# Minibinder variants against bacterial ketosteroid isomerase

A phenylalanine on a β-strand of bacterial ketosteroid isomerase marked the target site, a largely nonpolar stretch of sheet with a few polar and charged side chains. Variants of a 63-residue helical minibinder were compared against this surface. All structures and outcomes here were computed, and no binding was measured.

Target sequence: MDLSNKAILEKANEAVTQGDNEGFLSYCTDDTEWTFVGDRVLQGKQAVREYMATAYVEPPKFRVENLMADGEFVIAIGEISMKDENGKMIDYTYCDVWRFRDGKMAELKAFVIVK

Starting binder: MSEFEKVKERLLRLIRSKAEKKTGDDREFLEALAVFVEMLDEKNEKDMKILIFIYKLVVKIFN

Folding the sequences together gives this model.
């Protein structure tokens, strides 16, 4: 029985919160594309891996508040706290739109705003 | 009223209209999405791109 796309995202999030970036990436397609809207685009697993190595030196502290699946999409809304360049914790609200292909995360559009 | 604020108000109305037709987790999600959209601010240059993308998303899904 195939896991739902929603359950796959939840497992991927468990991996990254434990510091297992490769575990998260195992749920992504090789050509996965991450768009941080208004910021940057990461094309392919290697670009994402390099991003995670610098941005997730410490595992991210996030709380998924709402999660919805519809067709190939899984959308998550929640809160995330991350350190800025000066080491200060900044709280954000986020909305992540994931598009799945064959049970793997093929695309992310991430919308992040400061609270 | 700016174009940003007009689109934002129209999107919020659409999200809330769809939420009225839902119950449980789907309704709670749409209500949370409305709160997220309310936080978008014309002063932030990226927020217009966010607003437009979410508008297209809500039109496409959340039926």
């Amino acid at each position: 029985m195939d896991l739902s796309n929603k359950a796959i995202l939840e497992k991927a999030n468990e991996a990254v919160t434990q510091g297992d970036n490769e575990g998260f990436l195992s749920y992504c397609t090789d050509d996965t594309e991450w768009t941080f809207v208004g910021d940057r685009v990461l094309q392919g697993k290697q670009a994402v891996r390099e991003y995670m190595a610098t941005a997730y030196v410490e595992p991210p502290k996030f709380r998924v508040e709402n999660l919805m699946a519809d067709g190939e999409f899984v959308i998550a809304i929640g809160e995330i706290s991350m350190k800025d360049e000066n080491g200060k914790m900044i709280d954000y609200t986020y909305c992540d739109v994931w598009r799945f292909r064959d049970g793997k995360m093929a695309e992310l559009k991430a919308f992040v705003i400061v609270k | 009223m700016s174009e940003f604020e007009k689109v934002k108000e129209r999107l919020l109305r659409l999200i809330r209209s769809k939420a009225e037709k839902k119950t449980g987790d789907d309704r709670e999600f749409l209500e949370a999405l409305a709160v997220f959209v309310e936080m978008l601010d014309e002063k932030n240059e990226k927020d217009m791109k966010i607003l437009i993308f979410i508008y297209k998303l809500v039109v496409k899904i959340f039926n």

In the starting model, binder helix 2 laid Phe29 against target Asn66, Leu67, Met68, Ile75 and Ile77, and Phe36 against target Thr93, Tyr94, Cys95, Ile113 and that phenylalanine, Phe111. Helix 3 stretched from target Val112 to Asp70 and Phe73. This design served as the current lead until a variant outranked it.

## 1. F29W/L57V/I61H

F29W/L57V/I61H ranked lower than the current lead. Besides enlarging binder Phe29, it shortened Leu57, which had rested on target Ile75 and Val97, and put a polar ring in place of Ile61, beside target Asp70 and Phe73. The variant could not be placed reliably, and the mutations' effects could not be separated.

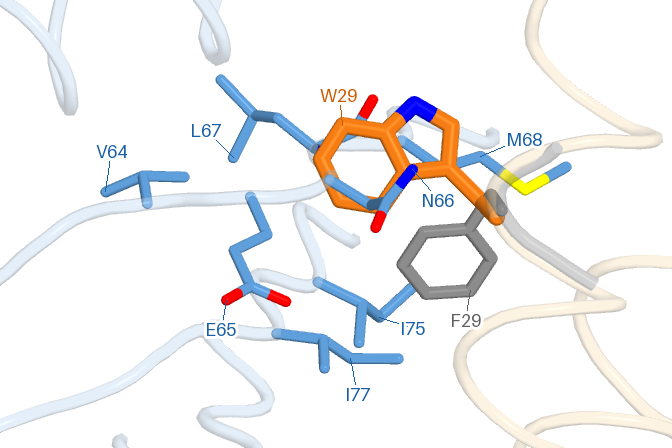
F29W overlaid on the earlier pose, with the old side chain gray, the new one orange, and target residues including Asn66, Met68 and Ile75 blue. Dashes in these pictures mark polar contacts in a single prediction; the text counts only contacts that most of the models share.

## 2. D26S

D26S scored about level with the current lead and was not kept. Asp26, on binder helix 2, had only grazed target Met68, and serine made no lasting contact. Binder Phe53 also lost touch with target Val97, apparently at little cost.

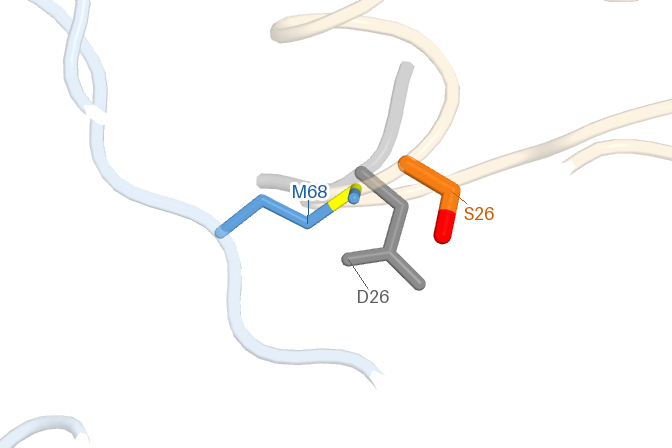
D26S beside target Met68.

## 3. I61W

The calculation disfavored I61W. Ile61 of binder helix 3 had fitted against target Asp70 and Phe73, whereas the tryptophan variant had no dependable placement. The indole may have been too bulky for this end of the site.

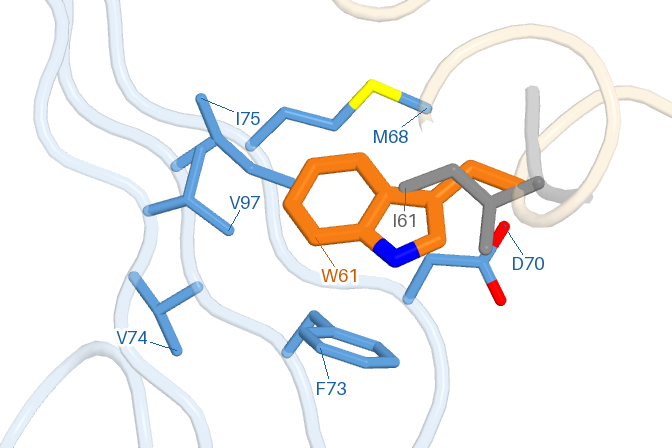
I61W overlaid on the earlier pose, near target Met68, Asp70 and Phe73.

## 4. F36I/K49F/L57W

F36I/K49F/L57W was predicted to weaken binding. The binder lost the ring that met target Tyr94 and Phe111, while gaining rings in place of Leu57 and of Lys49, which had merely brushed target Val37. No trustworthy complex emerged to show whether lost packing or added bulk mattered more.

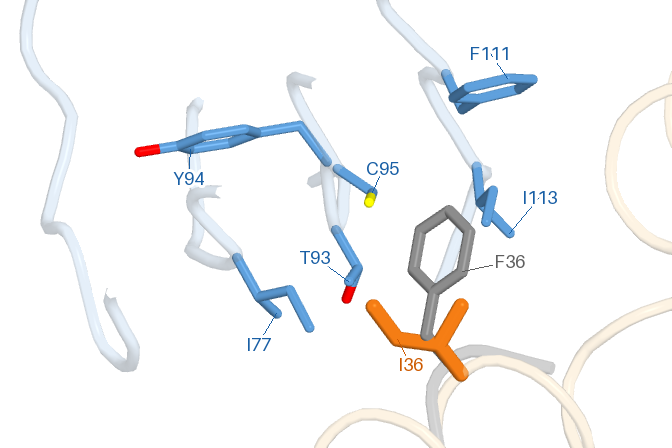
F36I among target Tyr94, Cys95, Phe111 and Ile113.

## 5. F29Y

F29Y scored below the current lead, and its position on the target was uncertain. The only addition was a hydroxyl on the binder ring that had lain against target Met68, Ile75 and Ile77. That greasy patch probably offered too little room, or no hydrogen-bond partner, for a polar tip.

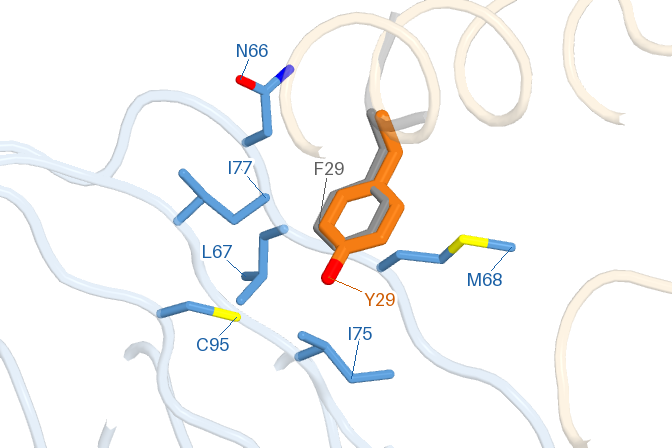
F29Y with target Asn66, Met68, Ile75 and Ile77.

## 6. E28S/F29H/F62Y

E28S/F29H/F62Y ranked lower. Binder Glu28 had scarcely reached target Asn66, but Phe29 and the loop residue Phe62 had both leaned on target Met68. Making both rings more polar may have suited the methionine poorly, although no reliable geometry was available to confirm this.

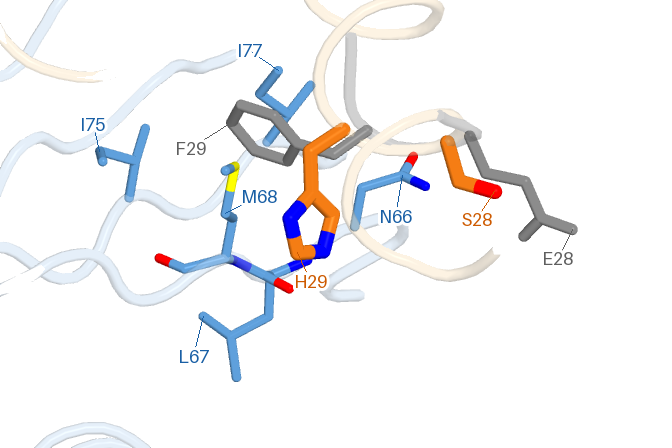
F29H and E28S overlaid on the earlier pose, near target Asn66, Met68 and Ile77.

## 7. A32G

With A32G, the binder was predicted to bind more weakly. Its Ala32 methyl had touched target Asn66, and the glycine variant found no well-defined placement. Glycine both removes that methyl and makes a helix less stable, so either effect could have contributed.

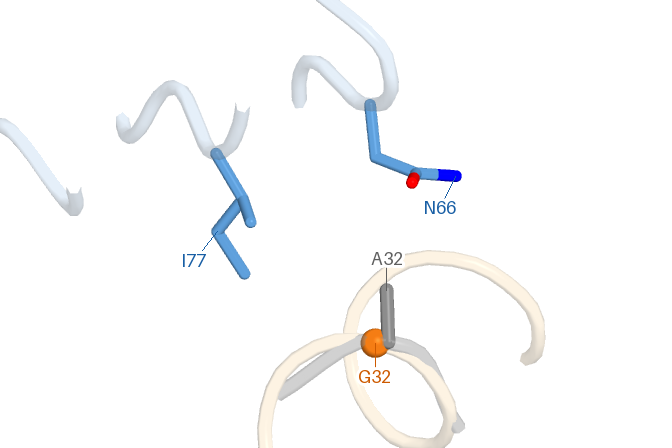
A32G overlaid on the earlier pose, beside target Asn66 and Ile77.

## 8. F36E

F36E was disfavored, and the modelled complex became unreliable. Binder Phe36 had spanned the target strands carrying Tyr94 and Phe111. Glutamate would cover less of this surface and bring a charge that is costly to bury, a plausible reason for the decline.

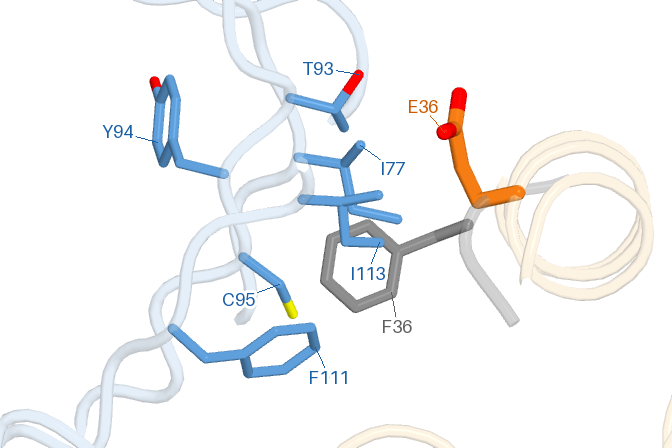
F36E facing target Thr93, Tyr94, Cys95 and Phe111.

## 9. F29I/F36H/K46Y

F29I/F36H/K46Y scored far below the current lead. It replaced both interface phenylalanines of binder helix 2, along with Lys46 of helix 3, which had hydrogen-bonded to the backbone of target Val112. The new contacts could not be read with confidence, and no single mutation could be blamed.

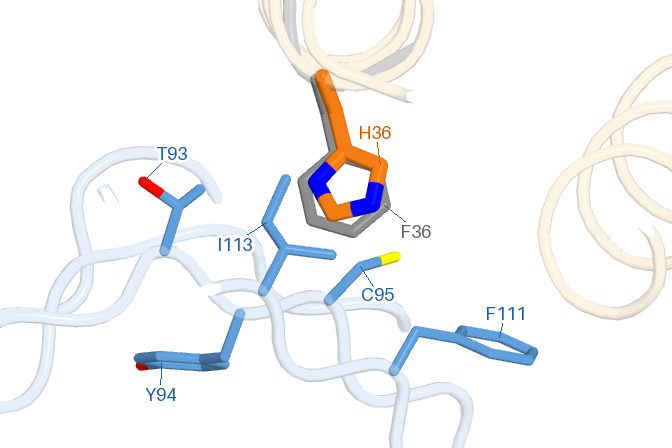
F36H overlaid on the earlier pose, near target Tyr94, Phe111 and Ile113.

## 10. D47L/I50K/K60I

Weaker binding was predicted for D47L/I50K/K60I. In the binder, Asp47 had made no persistent contact, Lys60 had skimmed target Phe73, and Ile50 had sat against target Phe111. A long, charged lysine beside that ring may have been unfavorable, but the uncertain placement and accompanying mutations left this open.

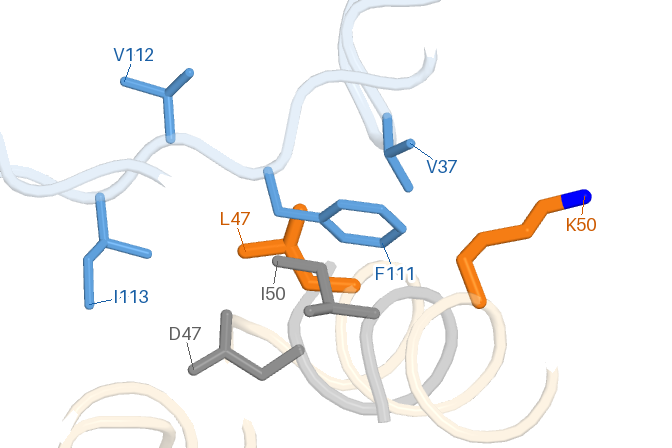
I50K and D47L with target Val37, Phe111, Val112 and Ile113.

## 11. K46S

K46S left the ranking essentially unchanged and was not carried forward. The binder lost its hydrogen bond to the backbone of target Val112, and the short serine only just reached target Gly38. That bond evidently added little, perhaps because water could replace it.

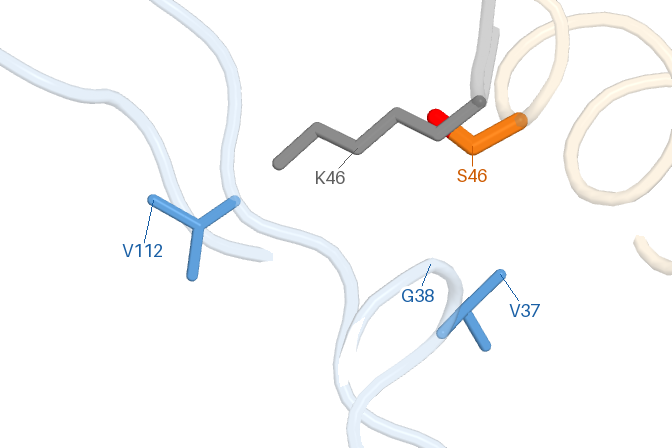
K46S near target Val37, Gly38 and Val112.

## 12. D25E/F29I/I50S

D25E/F29I/I50S ranked higher and became the current lead. Binder Asp25 had lacked a stable partner, while glutamate, one methylene longer, formed a salt bridge with target Lys6. Binder Ile29 gave up target Leu67 but retained Asn66, Met68, Ile75 and Ile77, and binder Ser50 still met target Phe111.

Elsewhere, binder Ala32 gained target Ile77 and binder Ile54 gained target Phe111, while binder Phe53 left target Val97. The charge pair and the repacking could both have helped, but no mutation was tested alone.

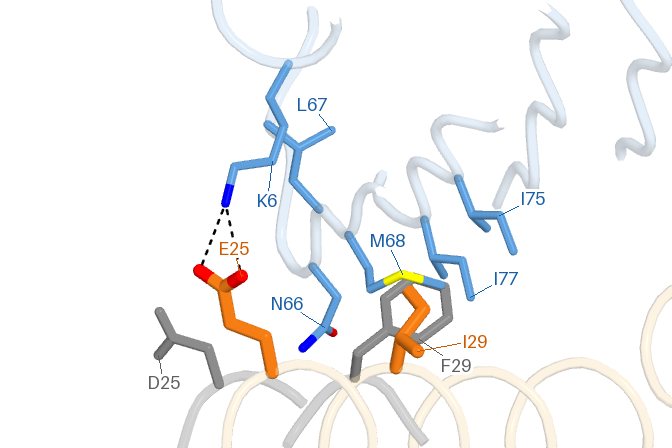
F29I and D25E with target Lys6, Asn66, Met68, Ile75 and Ile77.

## 13. F36L

F36L ranked far lower than the new lead, with no credible placement on the target. Leucine kept binder position 36 hydrophobic, so greasiness alone seemed insufficient. The target surface around Tyr94 and Phe111 probably called for the reach and flat face of a phenyl ring.

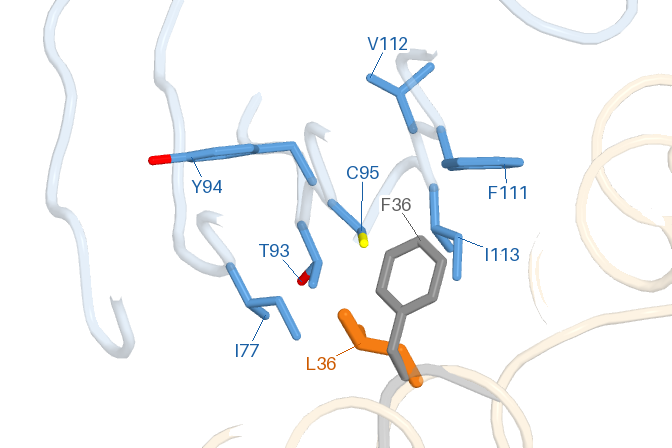
F36L overlaid on the earlier pose, among target Tyr94, Cys95, Phe111 and Ile113.

## 14. E25W/L40A/K60M

E25W/L40A/K60M scored below the current lead, and the binder adopted a different pose. Its salt bridge to target Lys6 disappeared, with Trp25 lying instead against target Phe73, Arg99, Glu107 and Lys109. Shortening the binder's loop residue Leu40 removed a contact with target Ile113, and binder position 60 moved from target Phe73 to Ile113. The new contacts apparently did not compensate for the arrangement lost.

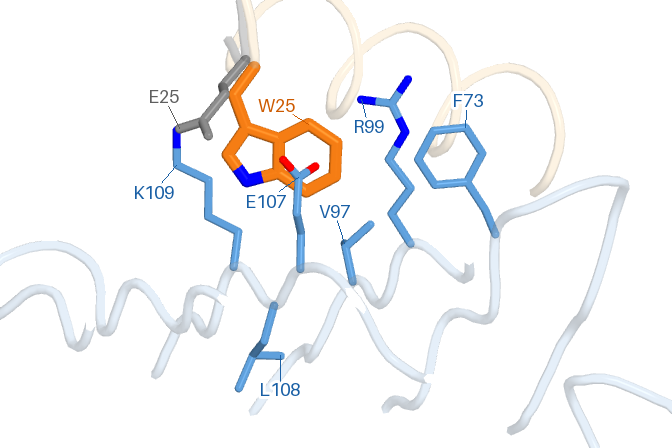
E25W with the old binder overlaid on the new pose, near target Phe73, Arg99, Glu107 and Lys109.

## 15. F53G

F53G was predicted to bind far more tightly and became the current lead. Phe53, on binder helix 3, had contacted target Val37, Lys109 and Phe111, whereas glycine only brushed Phe111. Binder Asp26 now settled against target Met68, and binder Phe36 reached target Val112. Binder Met39 and Ser50 lost target Thr93 and Phe111, respectively.

These contacts did not readily explain so large a gain. Possibly the bulky ring had kept the helices from seating well on the sheet.

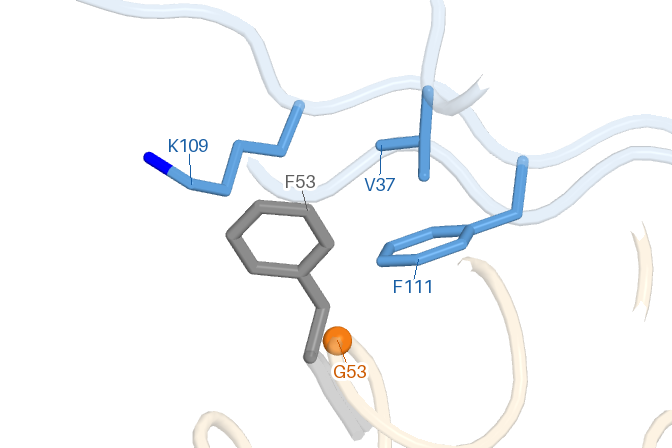
F53G opposite target Val37, Lys109 and Phe111.

## 16. E28G/F36W/I54A

The calculation strongly disfavored E28G/F36W/I54A and gave no dependable complex. Tryptophan may have overfilled the space held by binder Phe36, while alanine trimmed binder Ile54, which had rested on target Phe111. Binder Glu28 had hardly touched target Asn66, but glycine could have loosened helix 2. Their separate contributions remained unknown.

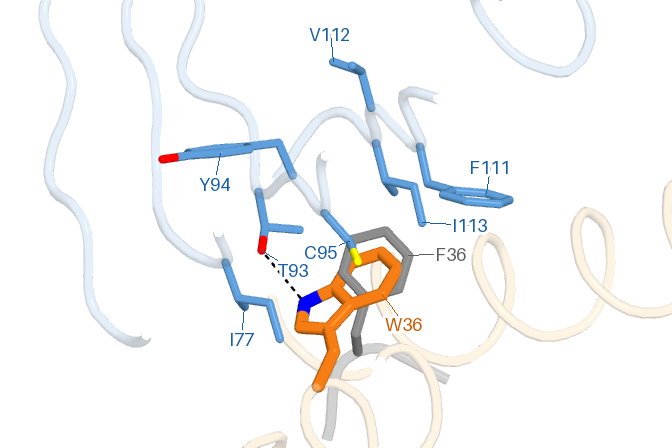
F36W among target Tyr94, Cys95, Phe111, Val112 and Ile113.

## The resulting design and the target's preferences

The best design carried D25E/F29I/I50S/F53G and ranked far higher than the start, with a confidently predicted interface.

Final binder: MSEFEKVKERLLRLIRSKAEKKTGEDREILEALAVFVEMLDEKNEKDMKSLIGIYKLVVKIFN

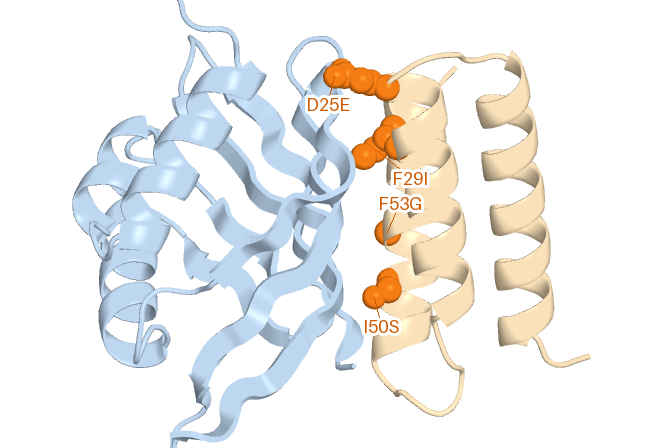
The whole final complex, with the target pale blue, the binder pale orange, and side chains that differ from the start as orange spheres.

The predictions favored a binder that covered the target's sheet with well-fitted nonpolar side chains. The clearest preference was for phenylalanine at binder position 36, against target Thr93 to Cys95 and Phe111 to Ile113. Position 29 accepted phenylalanine or, in combination, isoleucine over target Met68, Ile75 and Ile77. Alanine was preferred to glycine at binder position 32, and isoleucine to tryptophan at 61.

At binder position 53, glycine was strongly favored over phenylalanine. Binder Ile54, Leu57 and Phe62 added nonpolar contacts, and Glu25 paired with target Lys6, though none was tested alone. The hydrogen bond from binder Lys46 appeared dispensable.

The predictions argued against replacing binder Phe36, even with leucine, against polar rings at position 29, and against large aromatics at positions 53 and 61.